# Mutational analysis of a minibinder against a Bet v I family protein

## The starting design

The starting design was a 71-residue minibinder modelled against a Bet v I/Major latex protein domain-containing protein from Fabaceae.

Target sequence: MVLKGKVITELEIRSPAAKFFNAYARQLHNLPNIVDNVHEGQLHEGDWHGIGSVKSWTFTTEGKVTTYKESIEAIDDEKKSVSFNIFDGDVGEDYKNFKLHLHLIDKEEGGAITVWTIEYEKLNEDTKPPYRFLDIINLATKDIDAHALKA

Starting binder sequence: DDNYEDYNTKIRFEIDNEDNAIPLYKAEDGDEDEDDDGLEVALLYIKSLKKKGKKFKVAVEDGYYVIYVKD

Structure prediction before any mutation:
């Protein structure tokens, strides 16, 4: 029985890596304003962008309103990477462990590639892999890229 | 094709049972191996793409089930 898994999604964007990273990882508080499917974000502990900060999100993915909490595990401006532990809410009912990683790679021809990794451990065998979260990741990436290009 | 700019999204699902991996273009509903979560999630995602009318290509690459999506 397989309880642990990993999903990697790579999306090409028009923004340079630094612009996308700054528009996302360094402005998390702004996501409800720039991503149509993110309805609300609330800071519960620490700073929005500090390691160990805790916030909650409400968003729609695959047509389902979803809520969870997250904390920043690591953030690195030089590497253009950020890692989150995700817990409680809808993920806490299904997953013992759920991590989301982003890193960006500039393309020589311009723009960048976003590399999103979901690492997860299911609570039981009947839990589906978290494929539905790819929808919000794809939608958010497009909206954040569009926003970053205007900035 | 490695440089397909028309396919701007690449999703990879780690193959959990490489000894019994099924080429994704041959996989059908019910082919899921209980020891291969990557196959299950890839097939679920393919169903979602088909429902949305998205164009996609499938492959097995470097220990991953891979789906290239055209937006």
């Amino acid at each position: 029985m397989v309880l642990k898994g990993k999903v990697i999604t790579e999306l090409e964007i028009r923004s340079p890596a630094a612009k996308f990273f700054n528009a996302y990882a360094r402005q998390l508080h702004n996501l409800p304003n720039i991503v149509d499917n993110v309805h609300e974000g609330q800071l519960h502990e620490g700073d929005w962008h500090g390691i160990g900060s805790v916030k909650s999100w409400t968003f729609t993915t695959e047509g389902k309103v979803t809520t969870y909490k997250e904390s920043i595990e690591a953030i690195d401006d030089e590497k253009k990477s950020v890692s989150f532990n995700i817990f409680d809410g809808d993920v806490g009912e299904d997953y013992k462990n759920f991590k989301l990683h982003l890193h960006l790679i500039d393309k020589e021809e311009g723009g960048a590639i976003t590399v999103w990794t979901i690492e997860y451990e299911k609570l039981n065998e009947d839990t589906k892999p978290p494929y539905r979260f790819l929808d919000i990741i794809n939608l958010a990436t497009k909206d954040i890229d569009a926003h970053a290009l205007k900035a | 094709d490695d440089n397909y700019e028309d396919y701007n999204t690449k999703i990879r699902f780690e193959i959990d049972n490489e000894d019994n991996a099924i080429p994704l273009y041959k996989a059908e509903d019910g082919d899921e191996d209980e020891d291969d979560d990557g196959l299950e999630v890839a097939l679920l995602y393919i169903k979602s793409l088909k429902k949305k009318g998205k164009k996609f290509k499938v492959a097995v690459e470097d220990g991953y089930y891979v789906i290239y999506v055209k937006d």

Every structure and effect described here was computed, and none has been confirmed by experiment.

The binder's first strand paired with a target strand, with binder N8, K10, R12 and E14 forming backbone hydrogen bonds to target E12, E10, I8 and K6, respectively. The binder's helix lay across target P129, Y131 and L134. Salt bridges at either end joined binder D37 to target K122 and binder K52 to target E62 and D135. Each round mutated the best binder so far, called the parent sequence, and was compared with it.

## The helix and its flanking loops

Round 1 combined D35E, V41D, K52N and K54R, and the modelled interface deteriorated sharply. The variant could not be placed reliably on the target. V41D put a charge where valine had rested against target P129 and Y131, and K52N removed the charge behind that lysine's salt bridges. Either could have been costly, but neither was tested alone.

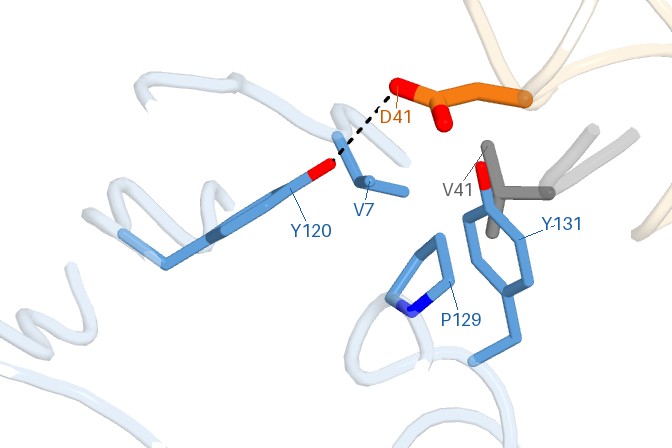
V41D near target V7, Y120, P129 and Y131, with the old side chain in gray, the new one in orange and target residues in blue. In every panel, a dashed line is a polar contact in that particular model; some don't hold up in repeat predictions, and the text doesn't count them.

In round 2, I11V, D35E, D37E and Y45A left the modelled interface about the same, and the parent sequence was retained. Binder V11 still touched target T9, and E35 kept the hydrogen bond to the backbone of target M1. Binder E37 held its polar links to target Y120 and K122 and now lay against both. Binder A45 touched target Y131 but lost the tyrosine's contacts with target L134 and N138. Gains and losses may have cancelled.

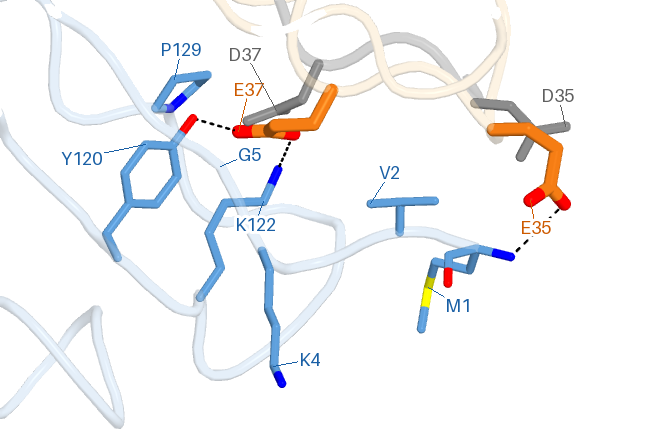
D37E and D35E near target M1, V2, Y120, K122 and P129.

D36R, in round 3, made the design far less likely to bind, by the model. No dependable pose emerged, and since this loop aspartate had made no lasting contact with the target, the contacts did not explain the loss.

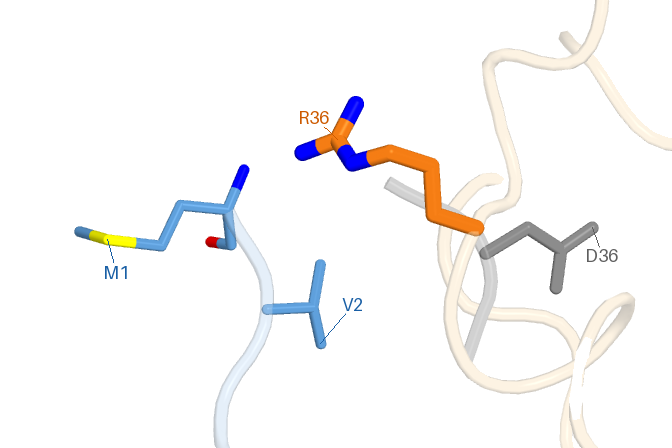
D36R near target M1 and V2.

## The paired strand and the helix face

Round 4 introduced R12V, and the modelled interface deteriorated severely, leaving the binder's position uncertain. The arginine had lain against target I8 and formed a salt bridge with target E10. Valine suits a strand and can make the same backbone bonds, so the loss probably reflected the missing reach and charge.

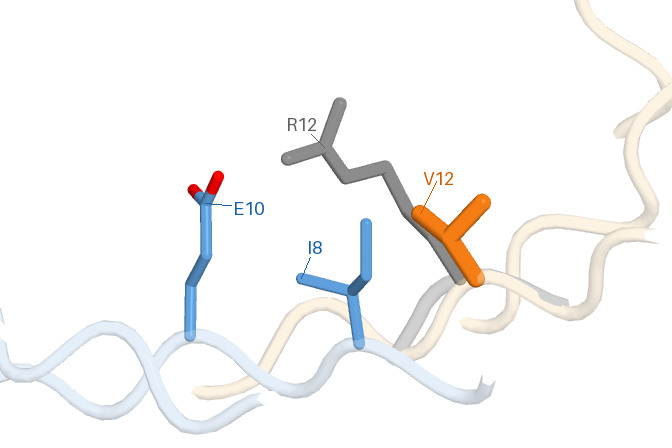
R12V beside target I8 and E10.

With L44A, S48V, K52E and D71G in round 5, binding became much less likely in the model. The complex had no well-defined arrangement. Together these mutations shortened the side chain against target Y131, removed the hydroxyl bonded to target E62, set an acid beside target E62 and D135, and deleted the side chain paired with target K142. Their shares could not be separated.

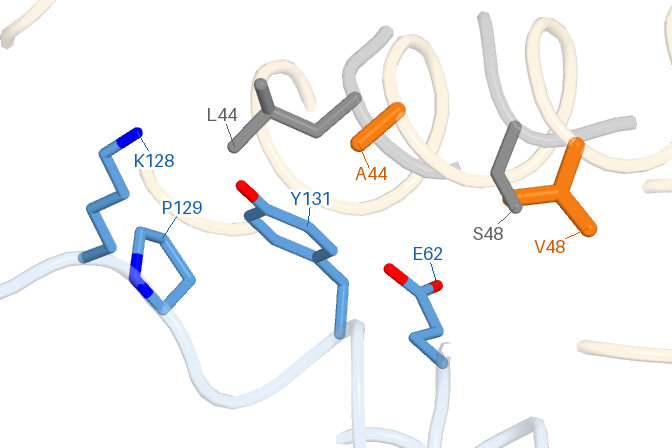
L44A and S48V near target E62, K128, P129 and Y131.

E40P followed in round 6 and caused a large deterioration of the modelled interface, with no trustworthy placement. The glutamate had rested on target P129. Proline lacks a backbone amide hydrogen and may have distorted the binder's helix at this contact.

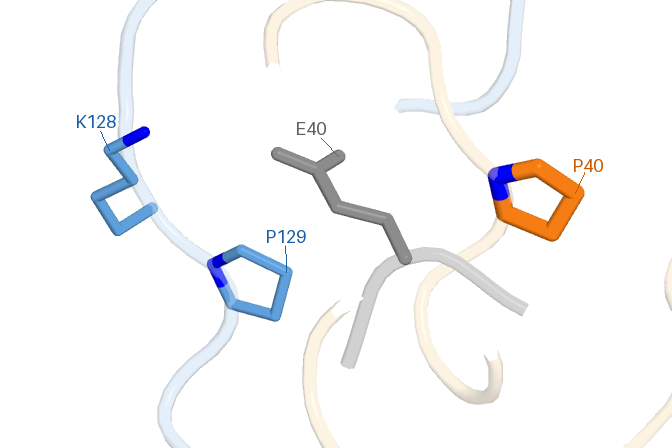
E40P beside target K128 and P129.

Round 7 brought I11T, F13Q, E14S and D35E, which left the design far less likely to bind, by the model. No pose was resolved with confidence. Binder F13 had bridged target V7 and L134, a nonpolar patch that glutamine would probably cover poorly, although the other mutations may have contributed.

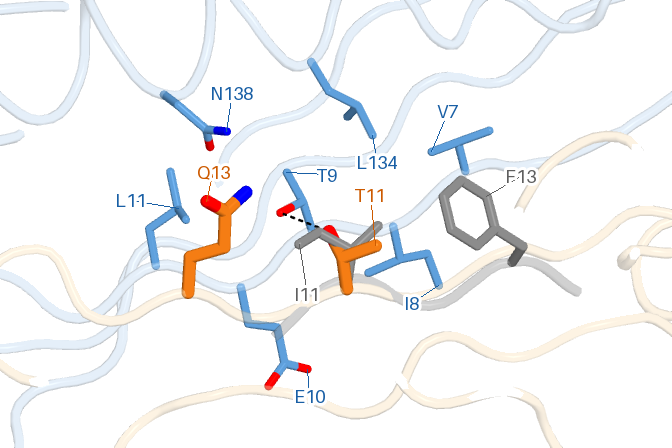
I11T and F13Q near target V7, T9, L11 and L134.

## Charged positions around the interface

The modelled interface deteriorated with D37Y in round 8. The binder's placement became unreliable. Aspartate had hydrogen-bonded to target Y120 and paired with target K122, and a bulky, neutral tyrosine could not supply that salt bridge, suggesting that the site favored an acid.

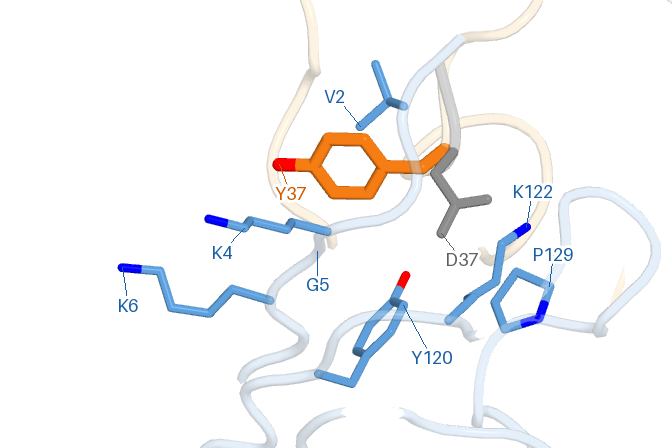
D37Y near target V2, Y120, K122 and P129.

Round 9 joined K10R, D36Y, E40R and Y45F, and the modelled interface deteriorated greatly. The model settled on no clear pose. K10R preserved the charge beside target E10, whereas E40R reversed the charge near target P129 and Y45F removed the hydroxyl bonded to target N138. No single cause could be assigned.

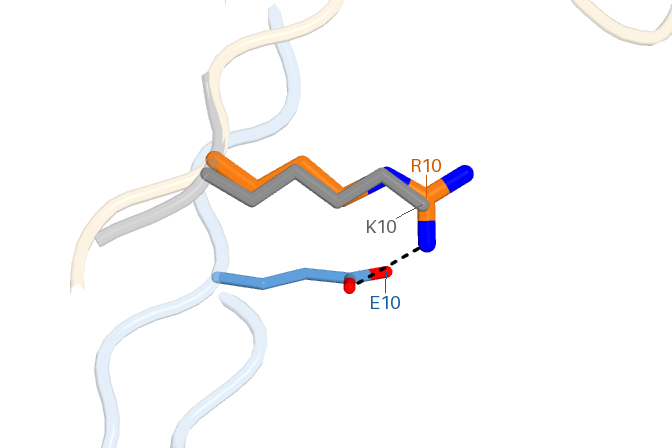
K10R beside target E10.

After K54D in round 10, the design was much less likely to bind, by the model, and lacked a credible pose. The loop lysine had sat close to the like charge of target K142, so an acid might have been expected to help. The contacts offered no explanation.

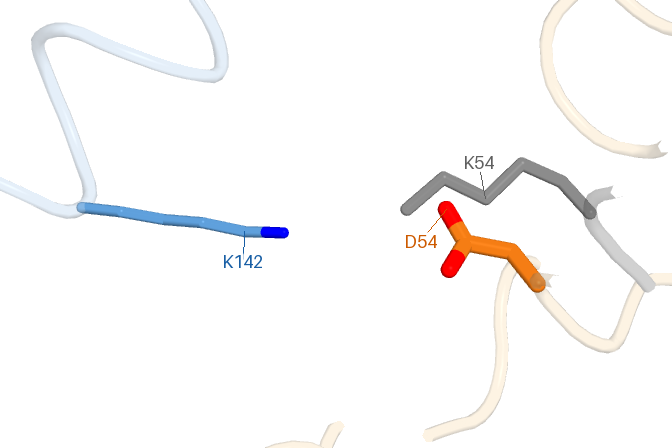
K54D near target K142.

In round 11, N8A, F13L, D37S and Y45N produced a steep deterioration of the modelled interface. The binder's position was again in doubt. The set shrank the side chain against target E12, removed both aromatic rings touching target L134 and eliminated the acid paired with target K122, so several losses may have added up.

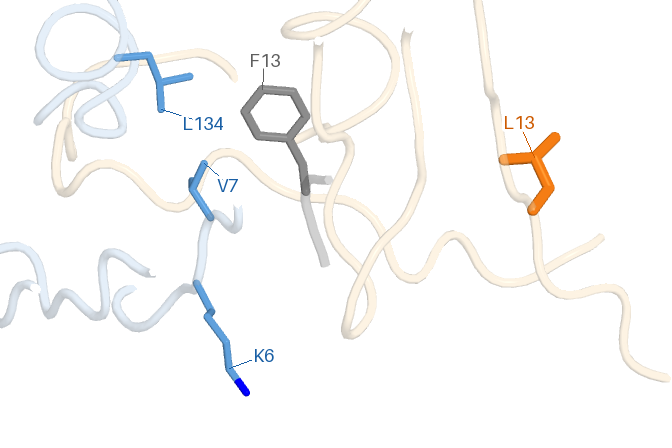
F13L near target K6, V7 and L134, with the variant laid onto the earlier design's pose.

K52Y, the mutation in round 12, made binding far less likely in the model. No convincing complex was predicted. Tyrosine could not reproduce the lysine's salt bridges with target E62 and D135. The asparagine and glutamate variants at this position were also consistent with a need for positive charge.

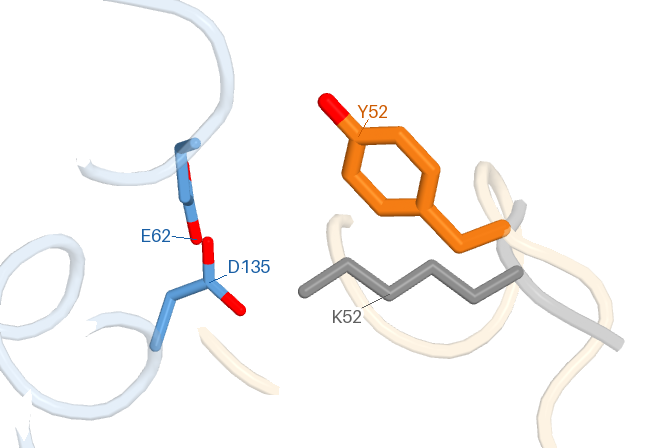
K52Y near target E62 and D135.

Round 13 tested E14R, and the modelled interface deteriorated heavily, without a firm pose. The glutamate had lain alongside target K6 while their backbones paired. Arginine would have put like charges side by side, a plausible source of the loss.

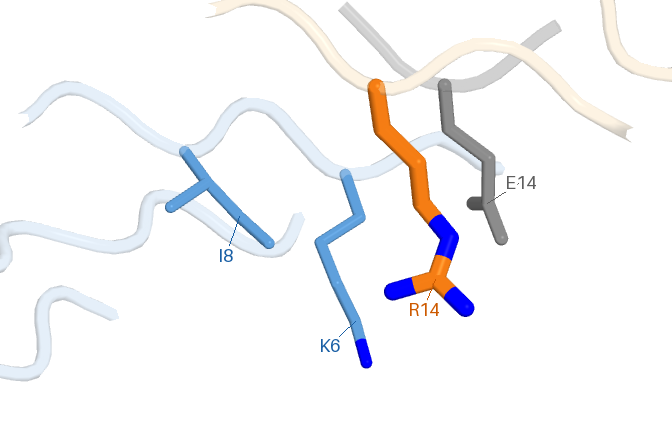
E14R beside target K6 and I8.

## Contacts around the target's N-terminus

D16F, E34A, E40Q and Y45L together made the design less likely to bind in round 14, by the model. Binder position 16 moved from target V2 to lie along K4, G5 and K6, adding a backbone hydrogen bond to K4. However, binder A34 lost a marginal contact with target M1 and V2, Q40 no longer held target P129, and L45 kept target L134 without the bond to N138. The added strand contact apparently did not make up for these losses.

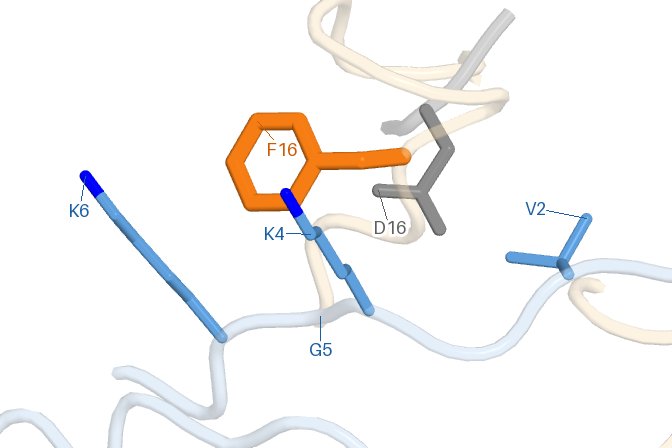
D16F near target V2, K4, G5 and K6, with the old binder laid onto the new pose.

In round 15, D37E improved the modelled interface greatly, and this variant became the parent sequence. Glutamate kept the hydrogen bond to target Y120 and the salt bridge with target K122, and now lay against both residues rather than V2 and P129. Binder E40 also paired with target K122, while binder V41 reached target V7 and binder L44 reached target P129. Binder K10 lost its packing against target E10.

One extra methylene seemingly let the acid reach its partners with the helix better seated. The same mutation had been present in round 2, where its companions probably masked the benefit.

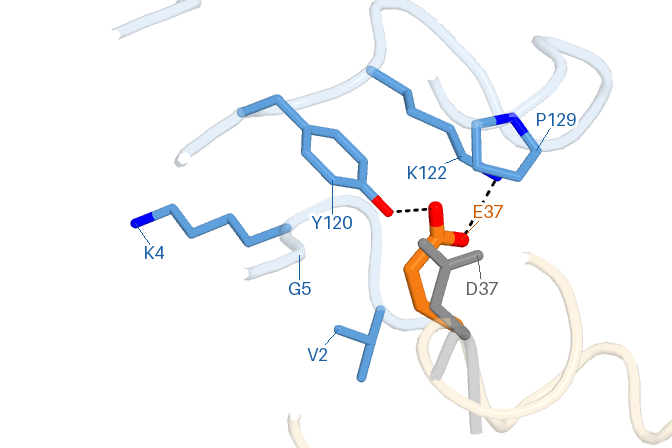
D37E near target V2, Y120, K122 and P129.

## The first strand and the following loop

Round 16 added T9I, D16E, E18P and V58H with no appreciable change in the modelled interface, and they were not kept. Binder I9 touched target L11 as threonine had, E16 only grazed target V2, and binder N8 lost its packing on target E12. Binder positions 18 and 58 made no lasting contact before or after.

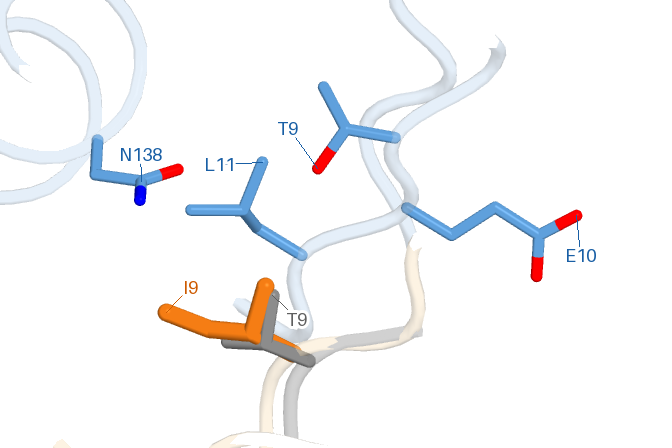
T9I near target T9, E10, L11 and N138.

With E14K in round 17, the modelled interface deteriorated. The lysine retained both the backbone bond and the packing with target K6, while binder V41 lost target Y131 and binder E37 gained target V2. As with arginine, repulsion from target K6 was a likely cause.

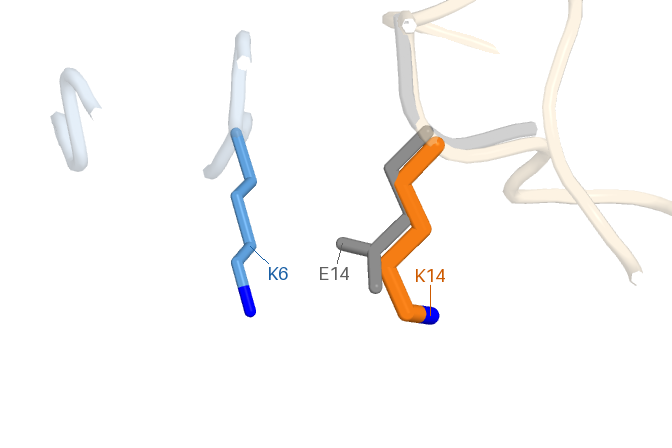
E14K beside target K6.

D19E left the design about as likely to bind in round 18, by the model, and was not adopted. Neither acid engaged the target from this loop position, consistent with the lack of effect.

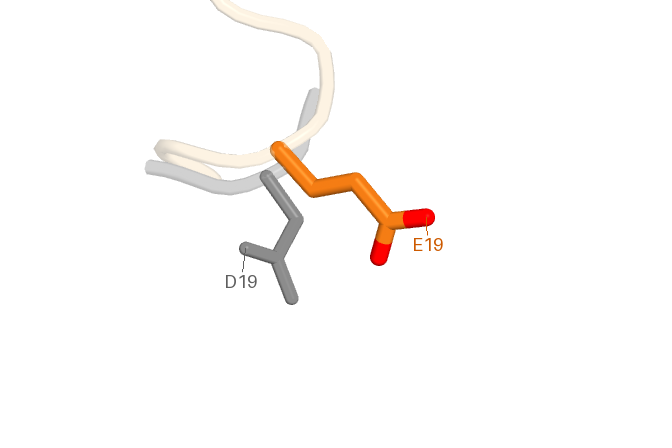
D19E, with no target residue close enough to be drawn.

Round 19 combined T9I, I11T, D16N and V41A, and the modelled interface improved, so all were carried forward. Binder T11 stayed against target T9 and added a hydrogen bond that isoleucine could not make. Binder I9 and N16 maintained the contacts with target L11 and V2. The smaller binder A41 kept target P129 but gave up V7 and Y131, and binder D71 gained a hydrogen bond to target N138. The new polar contacts may have helped, but no mutation was isolated, and T9I and I11T had each appeared in a set that brought no gain.

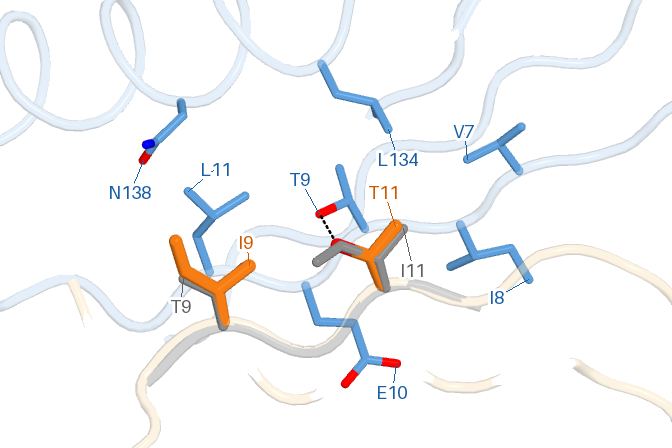
I11T and T9I near target T9, L11, L134 and N138.

## What the target asks of a binder

The best design came from round 19 and carried T9I, I11T, D16N, D37E and V41A. Its interface was predicted with confidence, and by the model it was far more likely to bind than the starting design.

Final binder sequence: DDNYEDYNIKTRFEINNEDNAIPLYKAEDGDEDEDDEGLEAALLYIKSLKKKGKKFKVAVEDGYYVIYVKD

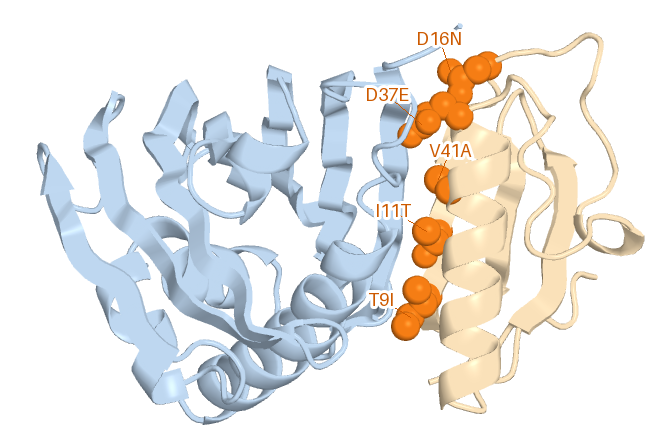
The final complex, with the target in pale blue, the binder in pale orange and side chains that differ from the start as orange spheres.

The predictions favored a binder strand paired with target K6 through E12, carrying arginine at binder position 12 for target E10 and glutamate at 14 beside target K6. On the helix, they favored glutamate at 37 for target Y120 and K122, supported by binder E40, and lysine at 52 for target E62 and D135. The clearest gain came from lengthening the acid at 37.

Between these charged sites, binder F13, A41, L44 and Y45 covered the patch formed by target V7, P129, Y131 and L134. Nonpolar side chains there, and threonine at binder position 11 opposite target T9, belonged to the best design, although their individual value was not established.

The predictions argued against valine at binder position 12, a positive charge at 14, tyrosine at 37 or 52, and proline at 40. They also disfavored D36R and K54D, a caution that loop charges can matter even when the contacts do not show why.